Interviewer: The target is an SDR family NAD(P)-dependent oxidoreductase from the Terrabacteria group, and the binder is a nanobody.
Target sequence: MEDEWEVWAIGRHAERFAPGVQWAHTVRDVADEAQMAQAAQSLATHLQTLGDRQVDALVYAVGDITAQKVTEMPLEVWRRILDANLTGAYVATRAFSPLFSPEPHLFYIGAISEKLILPGLSAYATAKAGLEVFAQALAKEQPRWKITVVRPGAVATRFWERVPFRMPPKALQPEDVALRVLEAYYNEQKGALDIIPE
Starting nanobody, the first baseline: QVQLQESGGGLVQPGGSLRLSCTASESDYYIVFMGWYRQISGKERELVARIIWRTGNTDYSDSVKGRFTITRDNTKNTVYLQMNSLKRGDTAVYYCNALILQNLVVQNIWGQGTQVTVSS

A model of the two together, with the target as the first chain:
Amino acid sequence: MEDEWEVWAIGRHAERFAPGVQWAHTVRDVADEAQMAQAAQSLATHLQTLGDRQVDALVYAVGDITAQKVTEMPLEVWRRILDANLTGAYVATRAFSPLFSPEPHLFYIGAISEKLILPGLSAYATAKAGLEVFAQALAKEQPRWKITVVRPGAVATRFWERVPFRMPPKALQPEDVALRVLEAYYNEQKGALDIIPE
Amino acid sequence: QVQLQESGGGLVQPGGSLRLSCTASESDYYIVFMGWYRQISGKERELVARIIWRTGNTDYSDSVKGRFTITRDNTKNTVYLQMNSLKRGDTAVYYCNALILQNLVVQNIWGQGTQVTVSS
């Protein structure tokens, strides 16, 4: 019998994770190598208590957005967006890779980046497009790893509180994205996974 | 709590056929997949067949390909396993299995098991 899913989560507010999370660790900045290394070490210790279990899947779902024209965006905002949407994926992958099983499945939550080439979204679109390229290069480095860039359309989250855009009336629910990720895991689907609201 | 109701097992001669069914209780959740595992006496449980609920995509173990067919009825939350050309080696307890997503929690649900015996 295959083991049940055990979910281990990292985020800025570990205390707010949904029920069913078996291990949680607070990281304030996913682009901070030291914080991520500490999280990886804490998880490694936890996995040892479970009989030296390994990580079968990684989901990188961290994101950040500010819509601001290039001529007006402070550099620190530009860097923050790139760090959350791109740099953190690299940092997380490096920090947790020693814990991976031999053929892990990595999911990077991107966006349909070609639809984001819009005024004010240069940093966000650049980071999400860069994530796609990063994942493709990583797949070539690690041919035994399954790597999927999940590209959802609009999702009903607190994201819309931070942008001057209205959430579309047919936005995806977080469960819609989670369902498609689970399906892709069991289908061993690699490459781009576009999730379009109906 | 989501529960699985199985039926359809029994005794059959080699070369015969059986059809298993499994119904997931109605509740507010998403089915990721449903399927069947089996446990042959003295061995670990093994996947028999699985169907992705949204797409209908199927996955079969090599030992049953061409002989077993899994199908679904979305309107009844029911999965069927048609088992043809049964062999003595197919004798096992067959467990319905579902992976569900409810309130962002992934749950692996198992049926009680049904005996399939292939014997002359």
All structures and binding effects discussed here are computed, not measured, and residues are numbered sequentially along each chain. What happens with T55I and N57M, both in CDR2?

Designer: Computed binding stays about the same, so the baseline is kept. In the baseline, the binder's T55 only grazes the target's E183, and its N57 only grazes N187. I55 shifts that light touch to N187, while M57 makes fuller contact there. The binder's I52 also reaches Y186, but V32 loses L179. Perhaps the greasy additions gain little because N187 is polar.

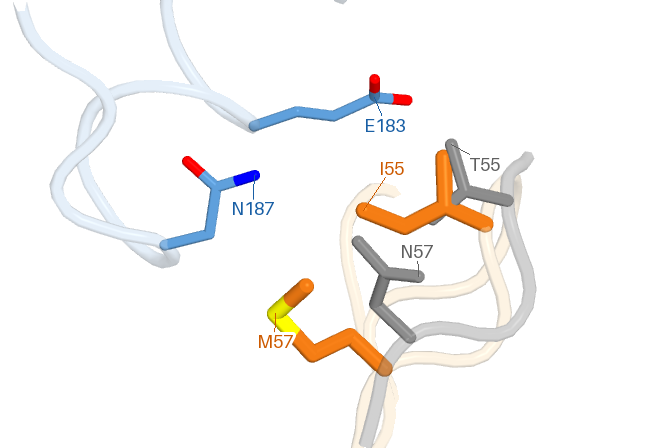
Close-up of T55I and N57M, with the old side chains in gray, the new ones in orange and the target's E183 and N187 in blue. Only one of the repeated predictions is pictured each time, with dashes for its possible hydrogen bonds; a bond that most other predictions lack is treated as absent in the text.

Interviewer: Staying in CDR2, what do I52L and T55E do together?

Designer: This variant is also predicted to leave binding roughly unchanged, and it isn't carried forward. The binder's I52 touches the target's E183 and N187; L52 keeps only N187. E55 places a negative charge near the negative E183, which is probably unhelpful, though the binder's N57 gains a hydrogen bond to N187. Gains and losses may offset each other.

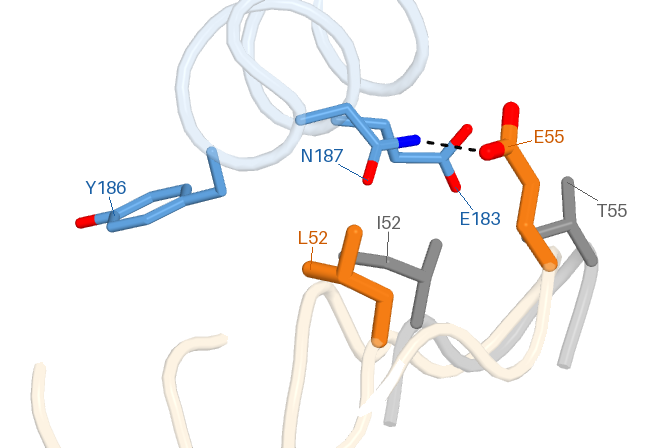
Close-up of I52L and T55E beside the target's E183, Y186 and N187.

Interviewer: Next, two CDR2 arginines become leucines: R50L and R54L.

Designer: The pair is predicted to impair binding severely, so the baseline stands. There, the binder's R54 forms a salt bridge with the target's E183 and also lies against R180, despite their matching charges. R50 makes only slight contact with Y186. The variant's modelled complex is too uncertain to read new contacts from. Leucine can't replace a salt bridge, which is a likely part of the loss, but the two substitutions aren't separated.

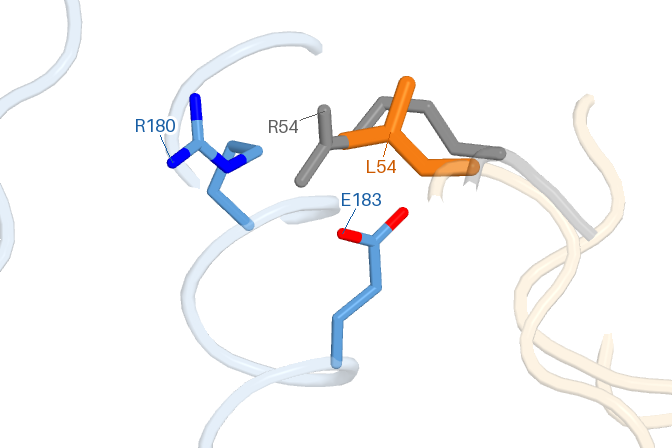
Close-up of R54L, laid onto the earlier design's pose, near the target's R180 and E183.

Interviewer: In CDR1, Y30H and F33H swap two large aromatic side chains for histidine. What follows?

Designer: Computed binding goes up, and both histidines enter the baseline. The binder's Y30 touches the target's E175 and L179, whereas H30 keeps only L179. Position 33 rests against Y186 before and after. The new contacts come from CDR3, where the backbones of N103 and L104 each hydrogen-bond to E175. Smaller side chains in CDR1 may let that loop settle better, but the contacts don't show which histidine matters.

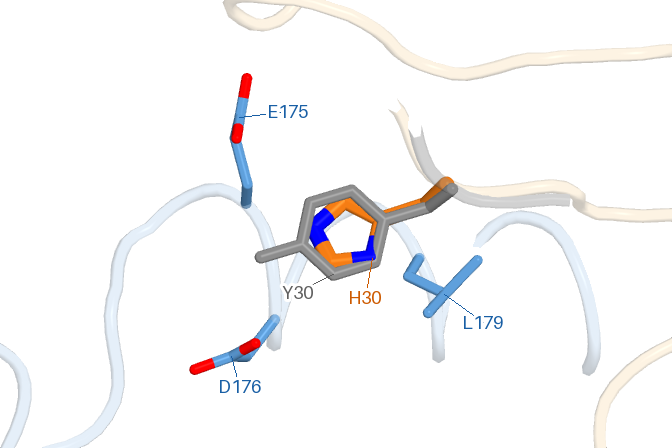
Close-up of Y30H near the target's E175, D176 and L179.

Interviewer: From that new baseline, what about L104Y with N108I, both in CDR3?

Designer: This variant is predicted to diminish binding, and it is set aside. Y104 keeps the backbone hydrogen bond to the target's E175 and adds contact with P174. N108, however, uses its side chain to hydrogen-bond to the backbone of D3. I108 can't do that and merely rests against D3 and E4. The lost hydrogen bond may outweigh the added contacts, including one between the binder's H30 and E175, though the pair leaves the blame unassigned.

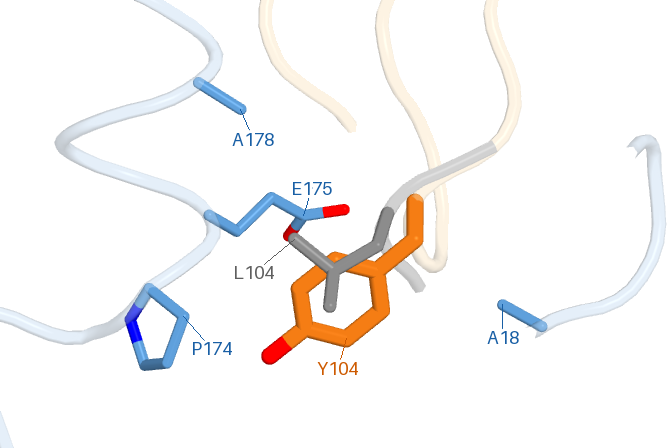
Close-up of L104Y with the target's A18, P174, E175 and A178.

Interviewer: Now H30A in CDR1 comes with R54T in CDR2.

Designer: Computed binding goes down sharply, and the baseline is unchanged. A30 still touches the target's L179, as H30 does. T54 hydrogen-bonds to E183, but the salt bridge and the contact with R180 are gone. New contacts from the binder's V32 to Y186 and I52 to N187 don't rescue the variant. Losing the positive charge opposite E183 is a plausible cause, with H30A possibly contributing.

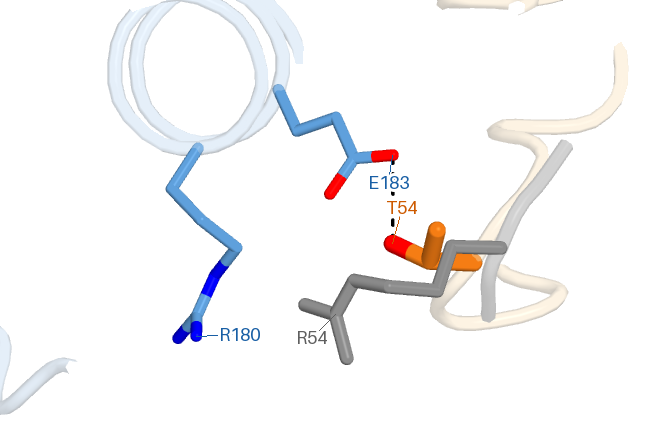
Close-up of R54T beside the target's R180 and E183.

Interviewer: R50K and L104I look conservative. How does that variant fare?

Designer: It is predicted to impair binding heavily, so neither substitution is kept. The binder's R50 only brushes the target's Y186, while L104 rests against E175 and holds it through a backbone hydrogen bond. No reliable pose emerges for the variant, so the contacts can't explain the drop. Perhaps shape matters at position 104, since isoleucine matches leucine in size but branches differently.

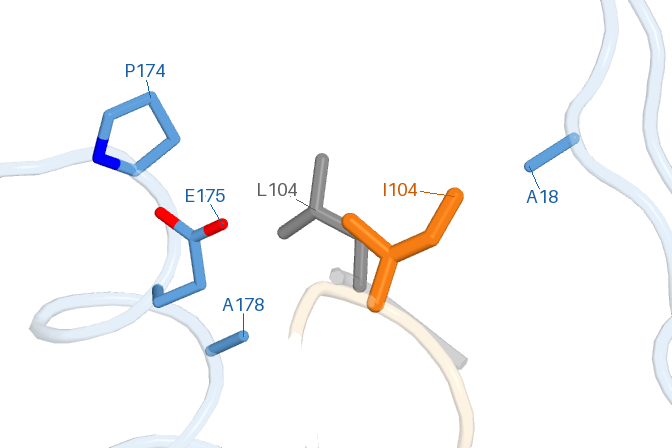
Close-up of L104I near the target's A18, P174, E175 and A178.

Interviewer: What if aromatics go in at both R50Y and L101F?

Designer: Another large predicted loss, and the baseline holds. The binder's L101 sits among the target's E175, A178, L179 and L182, a mostly greasy patch. The variant again lacks a trustworthy pose. F101 may simply be too bulky for that spot, but R50Y also removes a positive charge, so the cause stays open.

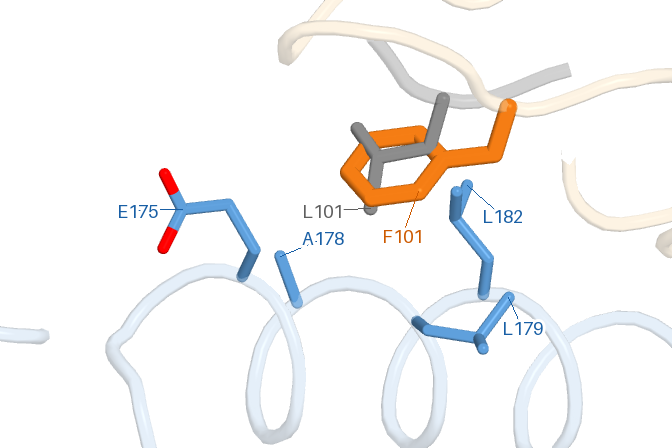
Close-up of L101F with the target's E175, A178, L179 and L182.

Interviewer: H33Y puts an aromatic ring back in CDR1, alongside L104V in CDR3.

Designer: The combination is predicted to diminish binding, and the histidine and leucine remain. Y33 still contacts the target's Y186, and V104 still touches E175 but loses its backbone hydrogen bond. Elsewhere on the binder, L99 drops W5 and L101 drops E175. The shorter valine may hold CDR3 less well, though H33Y could share responsibility.

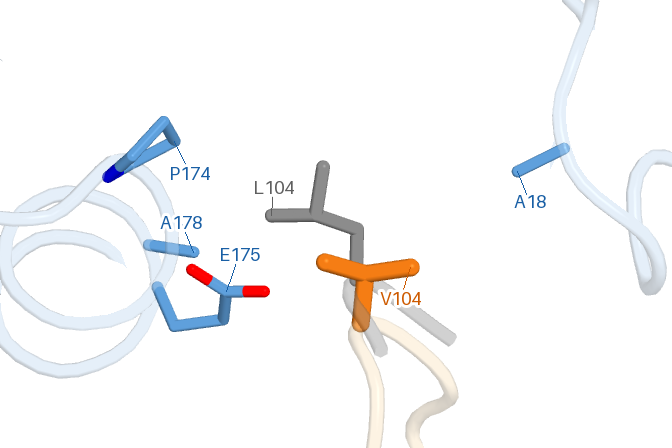
Close-up of L104V beside the target's A18, P174, E175 and A178.

Interviewer: Here is a single substitution, V105I in CDR3. Does it matter?

Designer: Hardly: computed binding is essentially unchanged, and V105 stays. It rests against the target's G20, while I105 only skims it. The extra bulk finds no new partner, which may be why nothing is gained.

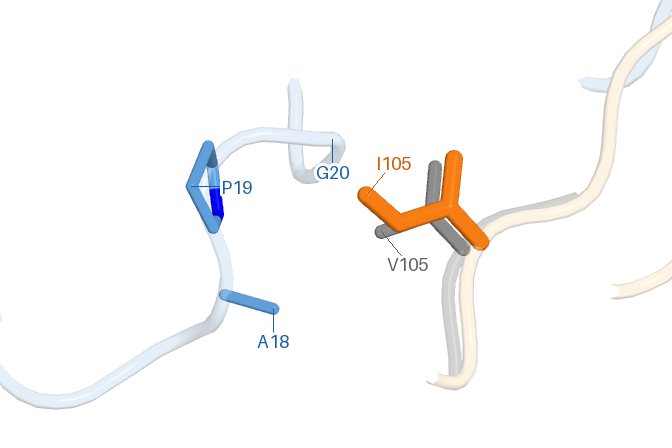
Close-up of V105I near the target's A18, P19 and G20.

Interviewer: Then G56V in CDR2 is paired with V106I in CDR3.

Designer: This variant is predicted to improve binding, and both substitutions join the baseline. Position 56 has no steady target contact before or after. I106 touches the target's W5 and L182, just as V106 does, but is larger and may fill that greasy spot better. Elsewhere on the binder, H30 regains E175, I52 reaches Y186 and T55 hydrogen-bonds to N187, while V32 loses L179. The two substitutions' shares can't be separated.

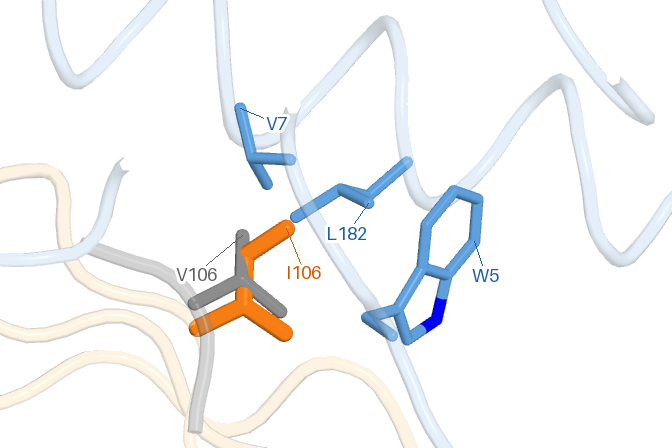
Close-up of V106I with the target's W5, V7 and L182.

Interviewer: Back to position 101, now on its own: L101Y.

Designer: Computed binding falls steeply, and L101 is retained. Y101 keeps the target's E175 and L182 but loses A178 and L179. The binder's L104 picks up A18, yet H30 loses E175, T55 loses its hydrogen bond to N187, and N103's backbone loses its bond to E175. With a single substitution, the blame is clear: tyrosine, bulkier and more polar, probably suits this greasy patch poorly.

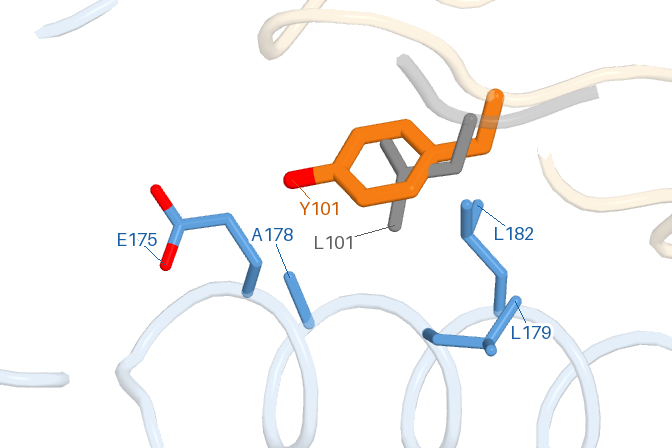
Close-up of L101Y beside the target's E175, A178, L179 and L182.

Interviewer: Next, two acids arrive: V32D in CDR1 and L104D in CDR3.

Designer: Together they are predicted to impair binding greatly, so they go no further. The binder's V32 rests against the target's L182 and Y186, and L104 holds E175 through contact and a backbone hydrogen bond. The variant's pose is too uncertain to interpret. A negative charge at 104, next to the negative E175, is likely unfavorable, as is a charge beside L182.

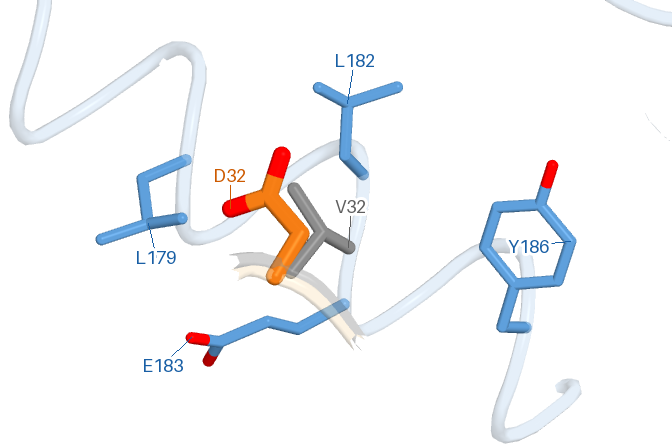
Close-up of V32D, laid onto the earlier design's pose, near the target's L179, L182, E183 and Y186.

Interviewer: Would the opposite charge do better? This variant has V32R, with R50L.

Designer: No, the predicted loss is again large, and the baseline is untouched. V32 and R50 both contact the target's Y186 in the baseline, and V32 also meets L182. No dependable pose is available for the variant. Arginine is long and charged where a small greasy side chain sat, a probable mismatch, but R50L may hurt too.

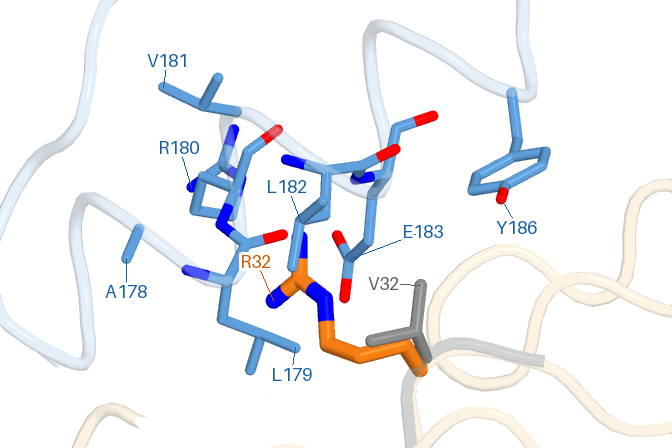
Close-up of V32R, laid onto the earlier design's pose, with the target's A178, L179, R180, V181, L182, E183 and Y186.

Interviewer: I52V trims one carbon from a CDR2 side chain. What does that do?

Designer: It is predicted to boost binding, and V52 enters the baseline. I52 touches the target's E183 and Y186; V52 keeps E183 and exchanges Y186 for N187. The smaller side chain may simply fit better here, since the contacts change in kind rather than extent.

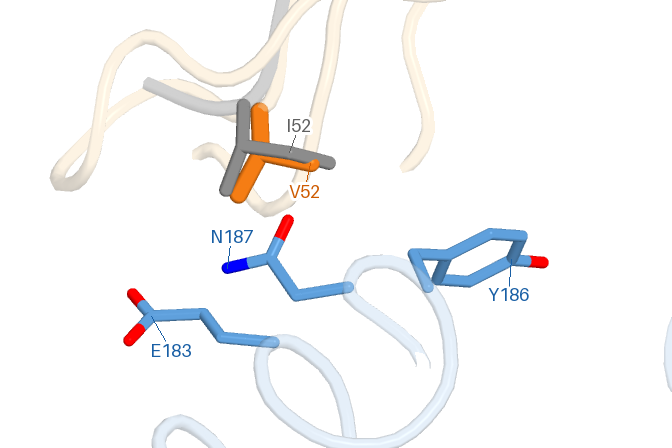
Close-up of I52V near the target's E183, Y186 and N187.

Interviewer: R54K keeps the positive charge in CDR2. Is that enough?

Designer: Not according to the model: computed binding goes down, and R54 stays. Arginine forms a salt bridge with the target's E183 and rests against R180. K54 scarcely meets E183 and leaves R180 altogether. Charge alone seems insufficient, perhaps because lysine's charged end is smaller.

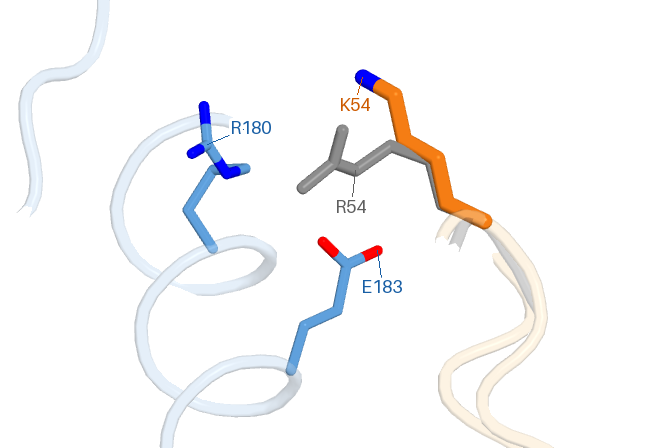
Close-up of R54K beside the target's R180 and E183.

Interviewer: In CDR3, L99I and L101I change two leucines to isoleucine.

Designer: The variant is predicted to diminish binding drastically, and both leucines are kept. I99 loses the target's W5 and Y186, while I101 holds L179 and L182 but gives up E175 and A178. The whole pose shifts: the binder's H30 loses E175, R50 loses Y186, and V32 trades L182 for E183. Leucine's shape may matter at one or both positions.

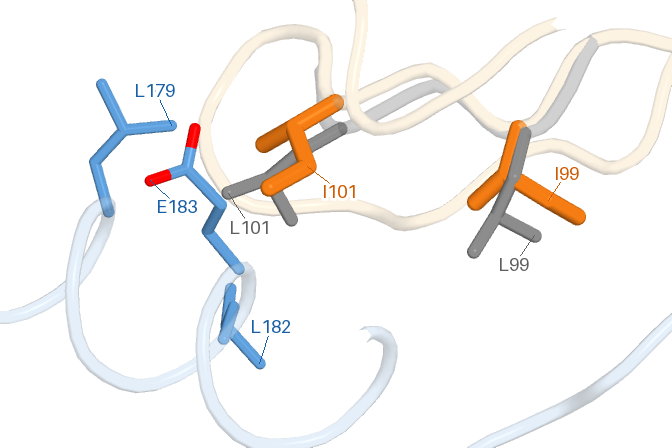
Close-up of L99I and L101I, with the old binder laid onto the new pose, near the target's L179, L182 and E183.

Interviewer: And N57T in CDR2 with L99Y in CDR3?

Designer: Computed binding drops far below the baseline, which therefore stays. T57 loses contact with the target's N187. Y99 still touches Y186 but loses W5. The binder's R50 also leaves Y186, V105 leaves G20, and L104's backbone loses its hydrogen bond to E175. Tyrosine's bulk may disturb CDR3, but the shorter T57 could contribute.

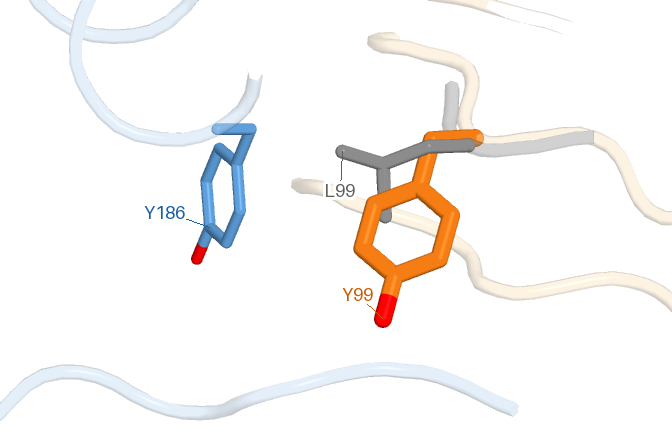
Close-up of L99Y, with the old binder laid onto the new pose, beside the target's Y186.

Interviewer: Which design comes out best overall?

Designer: The baseline set by I52V. It carries Y30H, F33H, I52V, G56V and V106I, and is predicted to bind far better than the starting nanobody.
Final sequence: QVQLQESGGGLVQPGGSLRLSCTASESDYHIVHMGWYRQISGKERELVARIVWRTVNTDYSDSVKGRFTITRDNTKNTVYLQMNSLKRGDTAVYYCNALILQNLVIQNIWGQGTQVTVSS

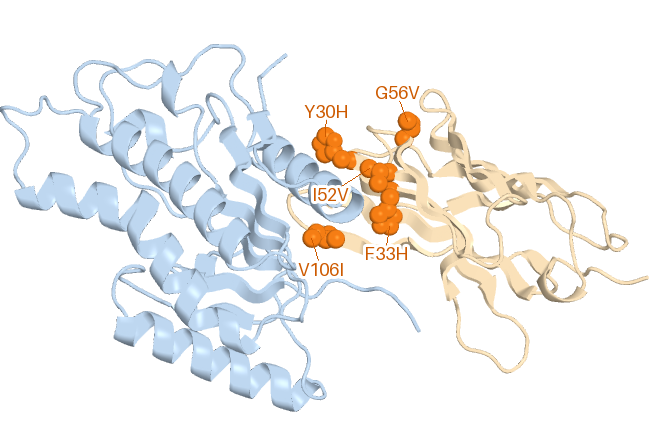
The whole final complex, with the target in pale blue, the binder in pale orange and the side chains that differ from the start as orange spheres.

Interviewer: So what does this target want from a binder?

Designer: The predictions favor a greasy center with a few well-placed polar contacts. L101 is the clearest anchor, set among the target's E175, A178, L179 and L182: tyrosine alone costs a lot there, and the variants with phenylalanine or isoleucine also fail. Leucine is likewise favored at 99, against W5 and Y186, and at 104, by E175, though every alternative at those two positions was tested alongside another substitution.

At 54, arginine is favored for its salt bridge with E183. Lysine alone is worse, and the variants with leucine or threonine are far worse. R50 also looks worth keeping, with less certainty, because its replacements always came in pairs.

Small greasy side chains suit 32 and 52. Valine at 52 is predicted to beat isoleucine, while charges at 32 appear only in failing pairs. Isoleucine at 106, facing W5 and L182, and histidines at 30 and 33 belong to improved variants, but their individual shares are unknown. N108, with its hydrogen bond to D3's backbone, is best left alone on present evidence. Positions 55 and 105 seem more tolerant.

What to avoid, then, is extra bulk at 101, loss of the arginine at 54, and, more tentatively, charge at 32 or an acid at 104 beside E175.